Designing a minibinder against a putative thioesterase

A methionine sits on one strand of our target, a putative thioesterase from Alphaproteobacteria, offering a flexible, greasy side chain for a partner to gather around. The partner here is an 81-residue minibinder. Every structure and binding outcome below comes from computation, and none was measured.

Target sequence: MSKSGPSPRSAYSDFQSLQTRWEDNDAYGHMNNIVHYSLIDTAVTNWQRDRGFFDVDDVKFMVVQSGCTYFAEARYPDTVHAGLRVAKIGRTSWTYEIGLFRNEENAAFAEGFFAQVQVDDDTGRPSPIKDTFRQHLEQILVSP

Starting binder: SSKIRFRRLIAVIRIFKAGTDELLFEQRLQRDGDLSFDDYLAFAQAVIDAAGRIVWNNPELAKPGVRLEPPQKAELLERPN

Co-folded model of the target and the binder:
């Protein structure tokens, strides 16, 4: 996979607008890095909440790995748009990719990934992704 | 409420120069005990908070051209029997 620079908005399937606050920046106008991590987590959490992932008791979702690559700075009063897609879906696990875009810019200022596993709430062991959740993930799966 | 119990939660925060495997910073966090799923969620948040403090205290790590992986991987599912 060649990656020489940030992905465009068109690389992502689902978008959210997340607004920054002046308190999100340090005294020199740079966005606080806690905000960067929070934006990725918020984007994934919002997407999952809207689709009922947290409305079941028999399974839980755990983060296996996450990461973020920064290409440029964002700062208040930038509006941040989070684009979401699923890079792959396995039997029990899947990986989101997130692009963070400021204002009207078409190039991401940051790109993240967020790998999760579904676990059985009784055993704590990975379990096959529930059909309803798999269907949602498939709707934003990157086309080959 | 979850029935999952953990003996140990581990996370490794790593910061790399983007596009390379050059490690710029690494910190390990660990919790031991008889831990619930709520403890896992709190630990996950604590890892994110710790990553933020690392970058806040080391501004050169906040600049473009870095890749941060906080958490790298949690070794969560050892259960005492």
């Amino acid at each position: 996979m060649s990656k020489s620079g940030p992905s465009p908005r068109s690389a992502y399937s689902d978008f959210q607008s997340l607004q920054t606050r002046w308190e999100d920046n340090d005294a020199y106008g740079h966005m606080n890095n806690i905000v960067h991590y929070s934006l990725i987590d918020t984007a994934v959490t919002n997407w999952q909440r809207d689709r009922g992932f947290f409305d079941v008791d028999d399974v839980k979702f755990m983060v296996v790995q996450s990461g973020c690559t920064y290409f440029a700075e964002a700062r208040y009063p930038d509006t941040v748009h989070a684009g979401l897609r699923v890079a792959k879906i396995g039997r029990t696990s899947w990986t989101y990719e997130i692009g963070l875009f400021r204002n009207e810019e078409n190039a991401a200022f940051a790109e993240g990934f967020f790998a999760q596993v579904q676990v059985d709430d009784d055993t704590g062991r990975p379990s096959p992704i529930k059909d309803t959740f798999r269907q949602h993930l498939e709707q934003i799966l990157v086309s080959p | 409420s979850s029935k999952i119990r953990f003996r140990r939660l581990i996370a490794v925060i790593r910061i790399f120069k983007a596009g390379t495997d050059e490690l710029l910073f690494e910190q390990r966090l660990q919790r031991d005990g008889d831990l619930s799923f709520d403890d896992y969620l709190a630990f996950a948040q604590a890892v994110i908070d710790a990553a933020g403090r690392i970058v806040w205290n080391n501004p050169e790590l906040a600049k473009p051209g870095v890749r941060l992986e906080p958490p790298q991987k949690a070794e969560l599912l050892e259960r005492p029997n």

That methionine is the target's M62, and the binder's F6, F37, Y40 and L76 all start out against it. The binder's third strand pairs with the target's backbone at S66, C68 and Y70, its helix rests on the target's Y37, and its N-terminal loop meets the target's D121 and D122. Each mutant is made from and compared with the baseline, meaning the best design so far.

Q: What's the verdict on Y40I+E69S+R79H?

A: Strongly unfavourable, with much weaker predicted binding. In the baseline, helix residue Y40 leans on the target's M62 and hydrogen bonds to its V63 backbone, while E69 and R79 only graze the target. Isoleucine's side chain cannot make that bond, but the mutant has no reliable modelled pose, and no single mutation can take the blame.

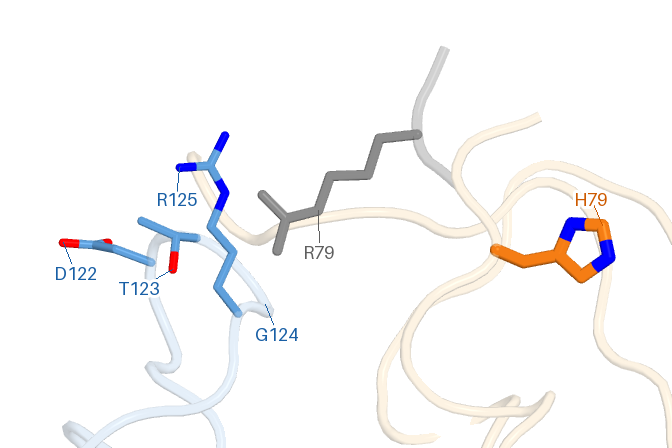
R79H, laid onto the baseline pose near the target's D122 to R125, with the old side chain gray, the new one orange and target residues blue. Dashes in these pictures mark polar contacts in a single prediction; the text goes by what most predictions agree on, which may be fewer bonds.

Q: How does S2N+I4H+L76W affect complex formation with the target?

A: Complex formation is predicted to be disfavoured. The binder's S2 hydrogen bonds to the target's D121, and I4 nestles against the target's K60, D121 and G124. Neither replacement holds a lasting contact, whereas W76 still reaches the target's M62. Backbone bonds from the binder's K3 and V66 also go. A loosened N-terminal loop is one plausible cause.

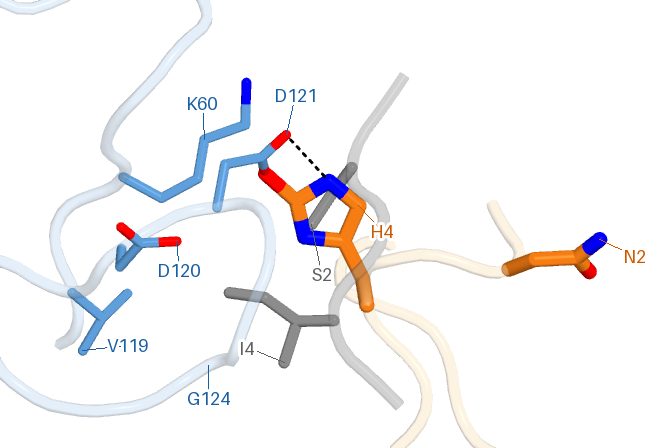
I4H and S2N beside the target's K60, D121 and G124.

Q: Does binding survive F37D intact?

A: No, it is predicted to weaken sharply. The binder's F37 extends from the helix to lie against the target's K60 and M62, and with aspartate there the binder cannot be placed with confidence. A nearby lysine might seem to invite an acid, but this spot probably needs the ring's broad nonpolar surface.

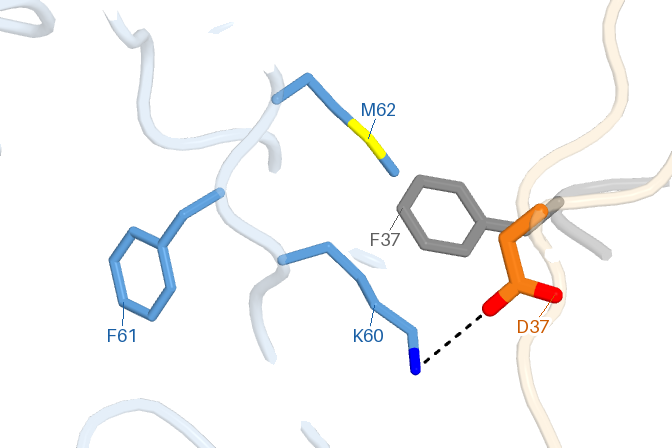
F37D next to the target's K60, F61 and M62.

Q: Is binding to the target enhanced by R79H alone?

A: No, predicted binding is essentially unaltered. This loop arginine only brushes the target's D122, G124 and R125, so little is lost when histidine makes no stable contact. That suggests the first mutant's trouble involves its other mutations. The starting design remains the baseline.

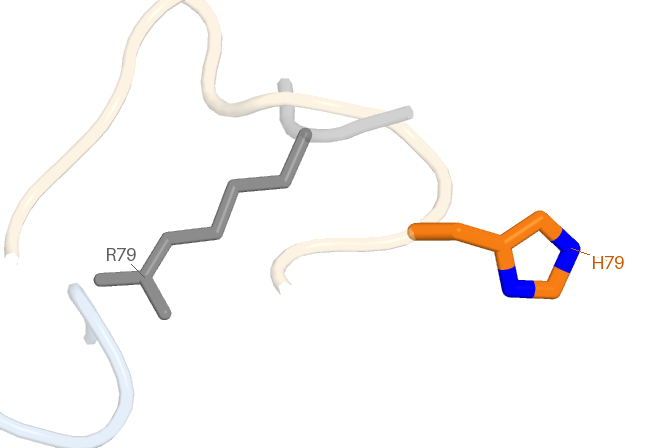
R79H, with the old binder laid onto the new pose and no target residue close enough to draw.

Q: Up, down, or flat: binding after A62N?

A: Up, in the prediction. The binder's A62 sits in a loop, just within reach of the target's N33. Asparagine hydrogen bonds to that residue and to the target's backbone at M31 and N33, and rests against its N32. An amide can both donate and accept hydrogen bonds, which likely suits this polar patch. The binder's A51 also gains contact with the target's I34, though L68 leaves the target's Y37. A62N joins the baseline.

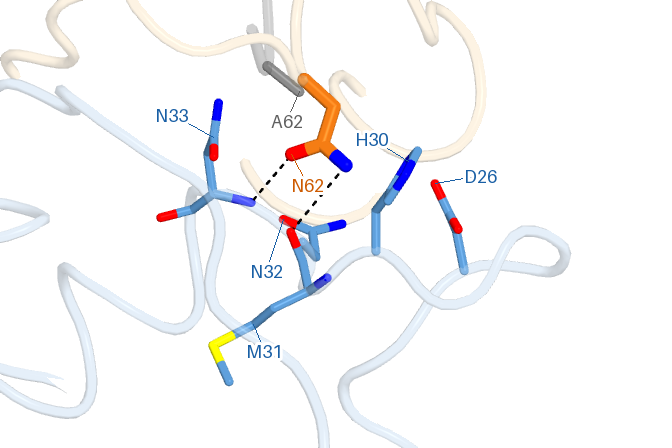
A62N among the target's D26, M31, N32 and N33.

Q: What's the verdict on L76Y?

A: Unfavourable, with weaker predicted binding. In the current baseline, L76 on the third strand lies against the target's G124 and R125. Tyrosine keeps G124 but trades R125 for the target's M62. That exchange does not clearly explain the loss.

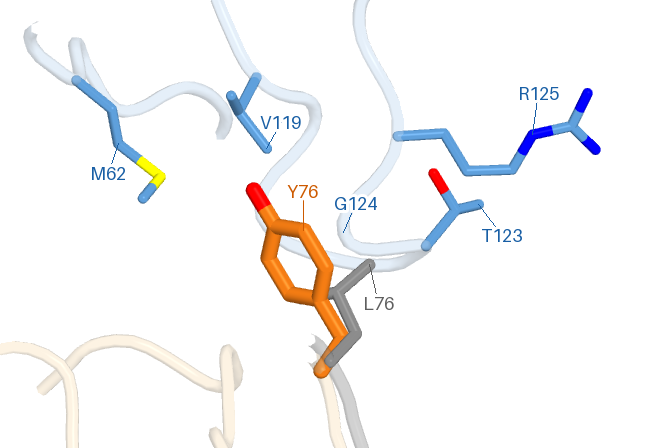
L76Y near the target's M62, G124 and R125.

Q: Does binding survive I4H intact?

A: No, modelled binding falls steeply, and no trustworthy pose remains. The binder's I4 normally tucks between the target's K60, D121 and G124. Histidine's flat, more polar ring may fit poorly into a niche that accommodates a branched aliphatic side chain.

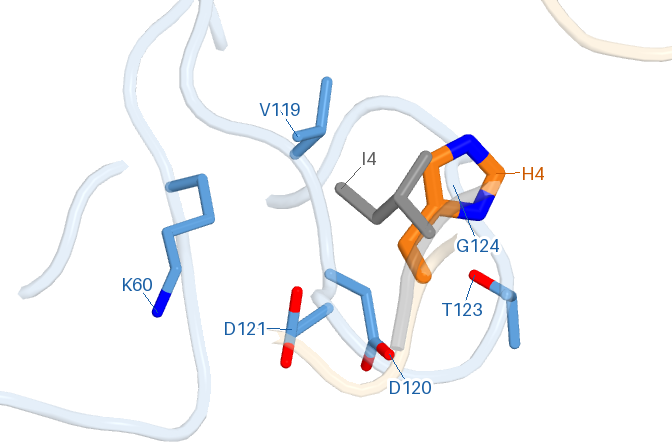
I4H with the target's K60, V119, D121 and G124.

Q: Is binding enhanced by K3V+A18Q+R67N?

A: No, it is predicted to be greatly diminished. The binder's K3 forms a salt bridge with the target's D122, R67 lies on the target's T69, and A18 skims that same threonine. The mutant strips positive charge from both the N-terminal loop and the third strand, but it yields no dependable pose, and the mutations' effects cannot be separated.

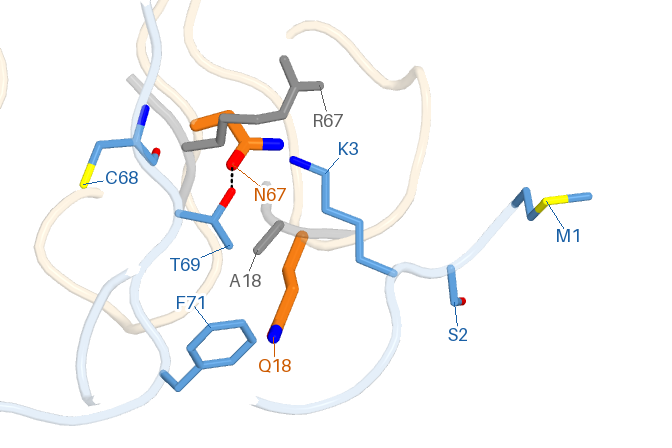
R67N and A18Q near the target's C68, T69, F71 and N-terminal residues.

Q: Up, down, or flat: binding after S1D?

A: Flat, as computed. Serine and aspartate alike make only glancing contact with the target's D121, so the binder's very tip seems to matter little. The baseline keeps S1.

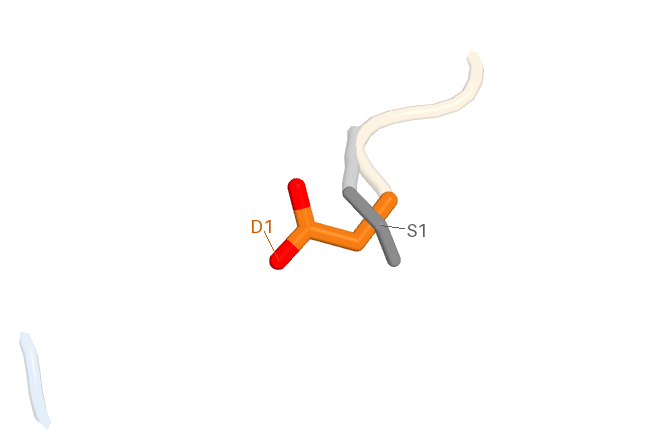
S1D, with no target residue near enough to appear.

Q: What does R67L do to complex formation?

A: It is predicted to disfavour the complex. Leucine fails to keep the arginine's contact with the target's T69. The neighbouring binder residue V66 loses its backbone bond to the target's Y70, and the binder's N62 loses its bond to the target's M31. The long arginine side chain may help hold this end of the strand in place.

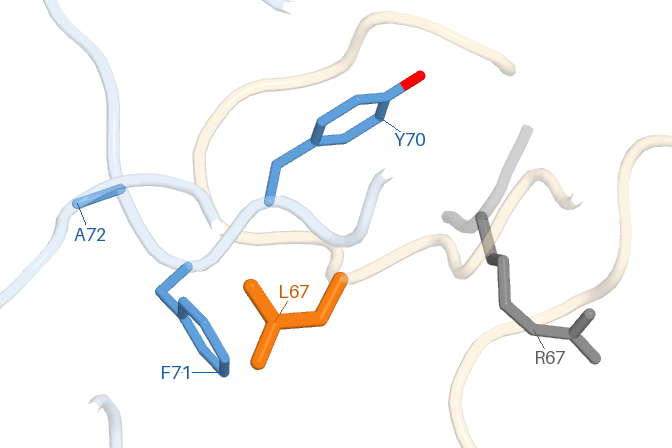
R67L, with the old binder laid onto the new pose near the target's Y70, F71 and A72.

Q: Does binding survive P70V intact?

A: Yes, and it is predicted to improve. Both residues touch the target's Y37, but valine adds a backbone hydrogen bond with the target's S66. Proline has no backbone NH to donate, while valine has one and favours strands, so better strand pairing is the likely reason. The binder's L68 also returns to the target's Y37, and Q72 meets the target's V63. The baseline now carries A62N+P70V.

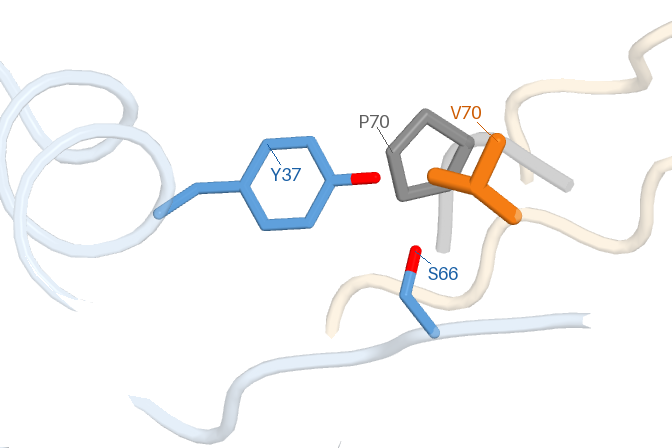
P70V beside the target's Y37 and S66.

Q: Is binding enhanced by I4N+V55H+N62S?

A: No, the prediction has it diminished. The binder's N4 bonds to the target's backbone at D121 and G124 but gives up isoleucine's contact with K60. H55 touches the target's N32, just as valine does. The shorter S62 keeps a bond to the target's N33 but no longer rests on N32. Either loss of packing could contribute.

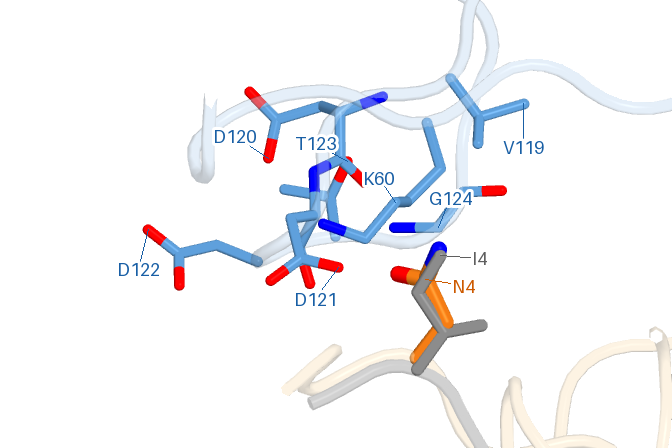
I4N among the target's K60, D121 and G124.

Q: Up, down, or flat: binding after K3R+V55F+L76Q?

A: Up, by prediction. On the binder's helix, V55 touches only the target's N32, whereas phenylalanine spreads across its N33, I34 and Y70. R3 forms a salt bridge with the target's D122, where lysine in this baseline simply makes contact. Q76 gives up the target's R125 but hydrogen bonds to its G124 backbone. Any of these could help, so the credit stays with the set, and all three enter the baseline.

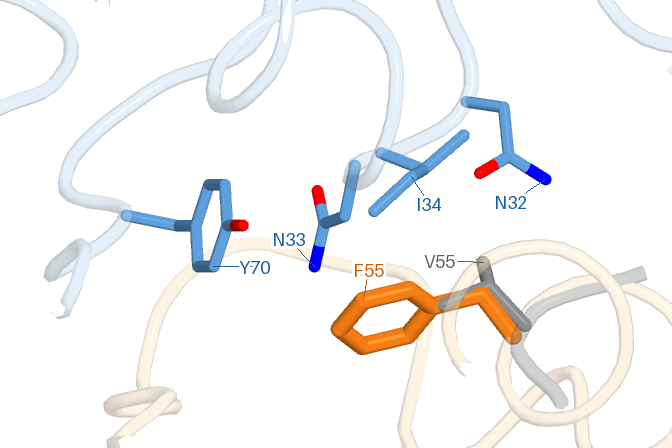
V55F against the target's N32, N33, I34 and Y70.

Q: What's the verdict on A51L?

A: Neutral, with predicted binding about the same. From the binder's helix, alanine already touches the target's I34, and leucine reaches its Y37 as well. The added contact brings no clear benefit, perhaps because the binder's I48 already covers both. A51 stays.

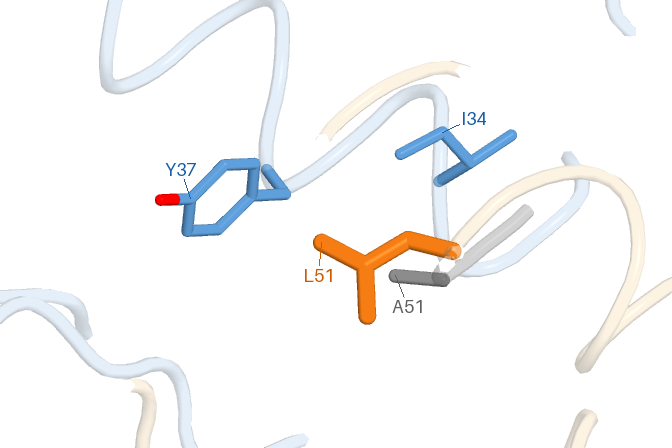
A51L by the target's I34 and Y37.

Q: How does Y40V affect complex formation?

A: It is predicted to leave complex formation largely unaffected. Valine still meets the target's M62 but cannot make tyrosine's bond to the V63 backbone, so that bond looks dispensable in this baseline. This cautions against blaming the first mutant on Y40I alone. Y40 stays.

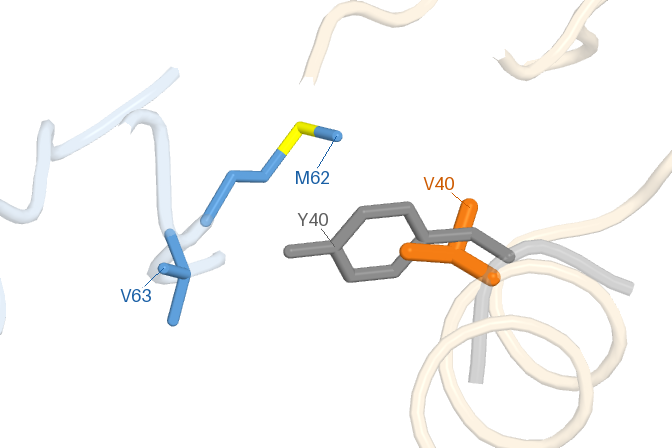
Y40V alongside the target's M62 and V63.

Q: Does binding survive Q76S intact?

A: Yes, it is expected to hold. Serine preserves the hydrogen bond to the target's G124 backbone without glutamine's packing, and the binder's E78 gains a salt bridge with the target's R125. With no clear advantage, the baseline keeps Q76.

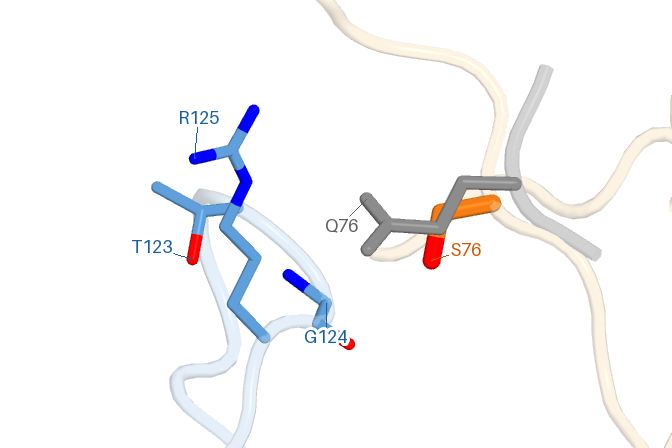
Q76S near the target's T123, G124 and R125.

Q: Is binding enhanced by R3H+I4S+E69T?

A: No, computed binding is essentially unaltered. H3 stays in touch with the target's D121 and D122 but lacks the salt bridge, S4 loses isoleucine's packing, and position 69 remains marginal. Meanwhile the binder's R5 engages the target's D121 through a salt bridge and a bond to its backbone, which may compensate. The baseline is unchanged.

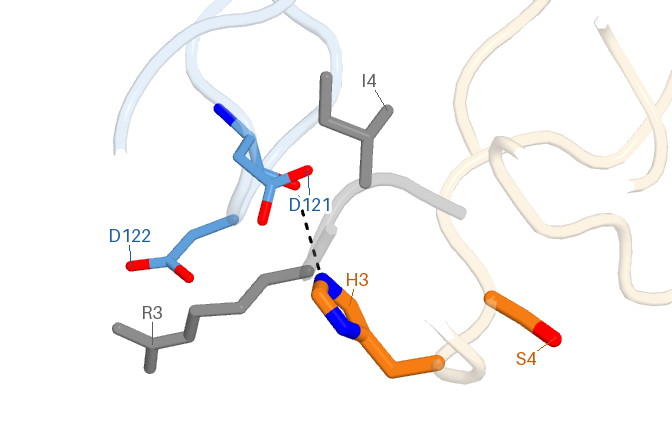
R3H and I4S, with the old binder laid onto the new pose by the target's D121 and D122.

Q: Up, down, or flat: binding after Q76F?

A: Flat, according to the prediction. Phenylalanine gives up the hydrogen bond to the target's G124 and lies against both G124 and M62, while the binder's F37 slips off that methionine. Since L76Y hurts an earlier baseline with similar contacts, ring size alone seems not to explain this position. Q76 stays.

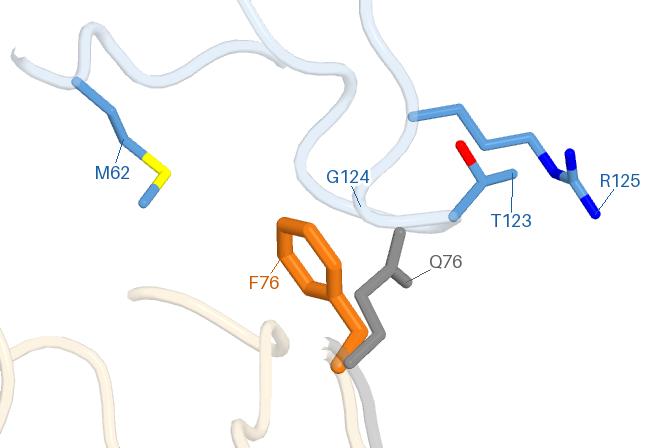
Q76F near the target's M62, G124 and R125.

The best design overall is K3R+V55F+A62N+P70V+L76Q. It is predicted to bind far better than the start, and its interface is modelled with confidence.

Final binder: SSRIRFRRLIAVIRIFKAGTDELLFEQRLQRDGDLSFDDYLAFAQAVIDAAGRIFWNNPELNKPGVRLEVPQKAEQLERPN

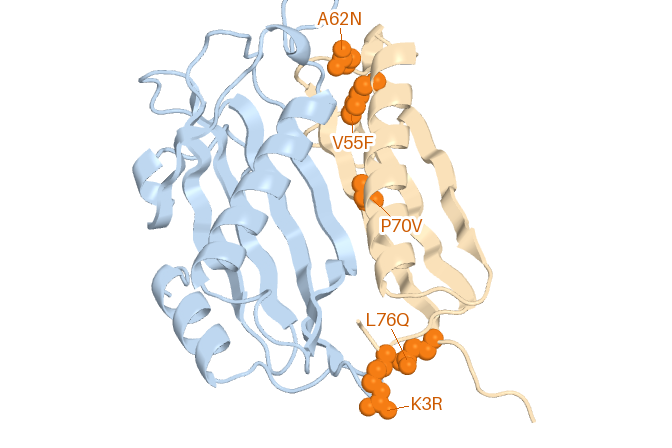
The whole final complex, with the target pale blue, the binder pale orange and the side chains that differ from the start as orange spheres.

So what does this target want? The predictions favour a binder strand that pairs with the target's backbone from V64 to Y70, with valine preferred to proline at binder position 70 and arginine preferred to leucine at 67. Near the target's N32 and N33, they favour a hydrogen-bonding asparagine at binder position 62. The best design also covers the target's I34 with nonpolar side chains at 48, 51 and 55, though F55 is only tested alongside other mutations.

Around the target's M62, the predictions favour hydrophobic cover, including phenylalanine at binder position 37 and either tyrosine or valine at 40. The target's acidic D121 and D122 appear to suit a binder loop with a positive charge at 3 or 5. Isoleucine is the safest choice at binder position 4, although serine is tolerated in one combination. Position 76 accepts glutamine, serine or phenylalanine, and the mutations tried at 1 and 79 make little difference. The changes the predictions most strongly warn against are aspartate at binder position 37 and histidine at 4, followed by leucine at 67 and tyrosine at 76.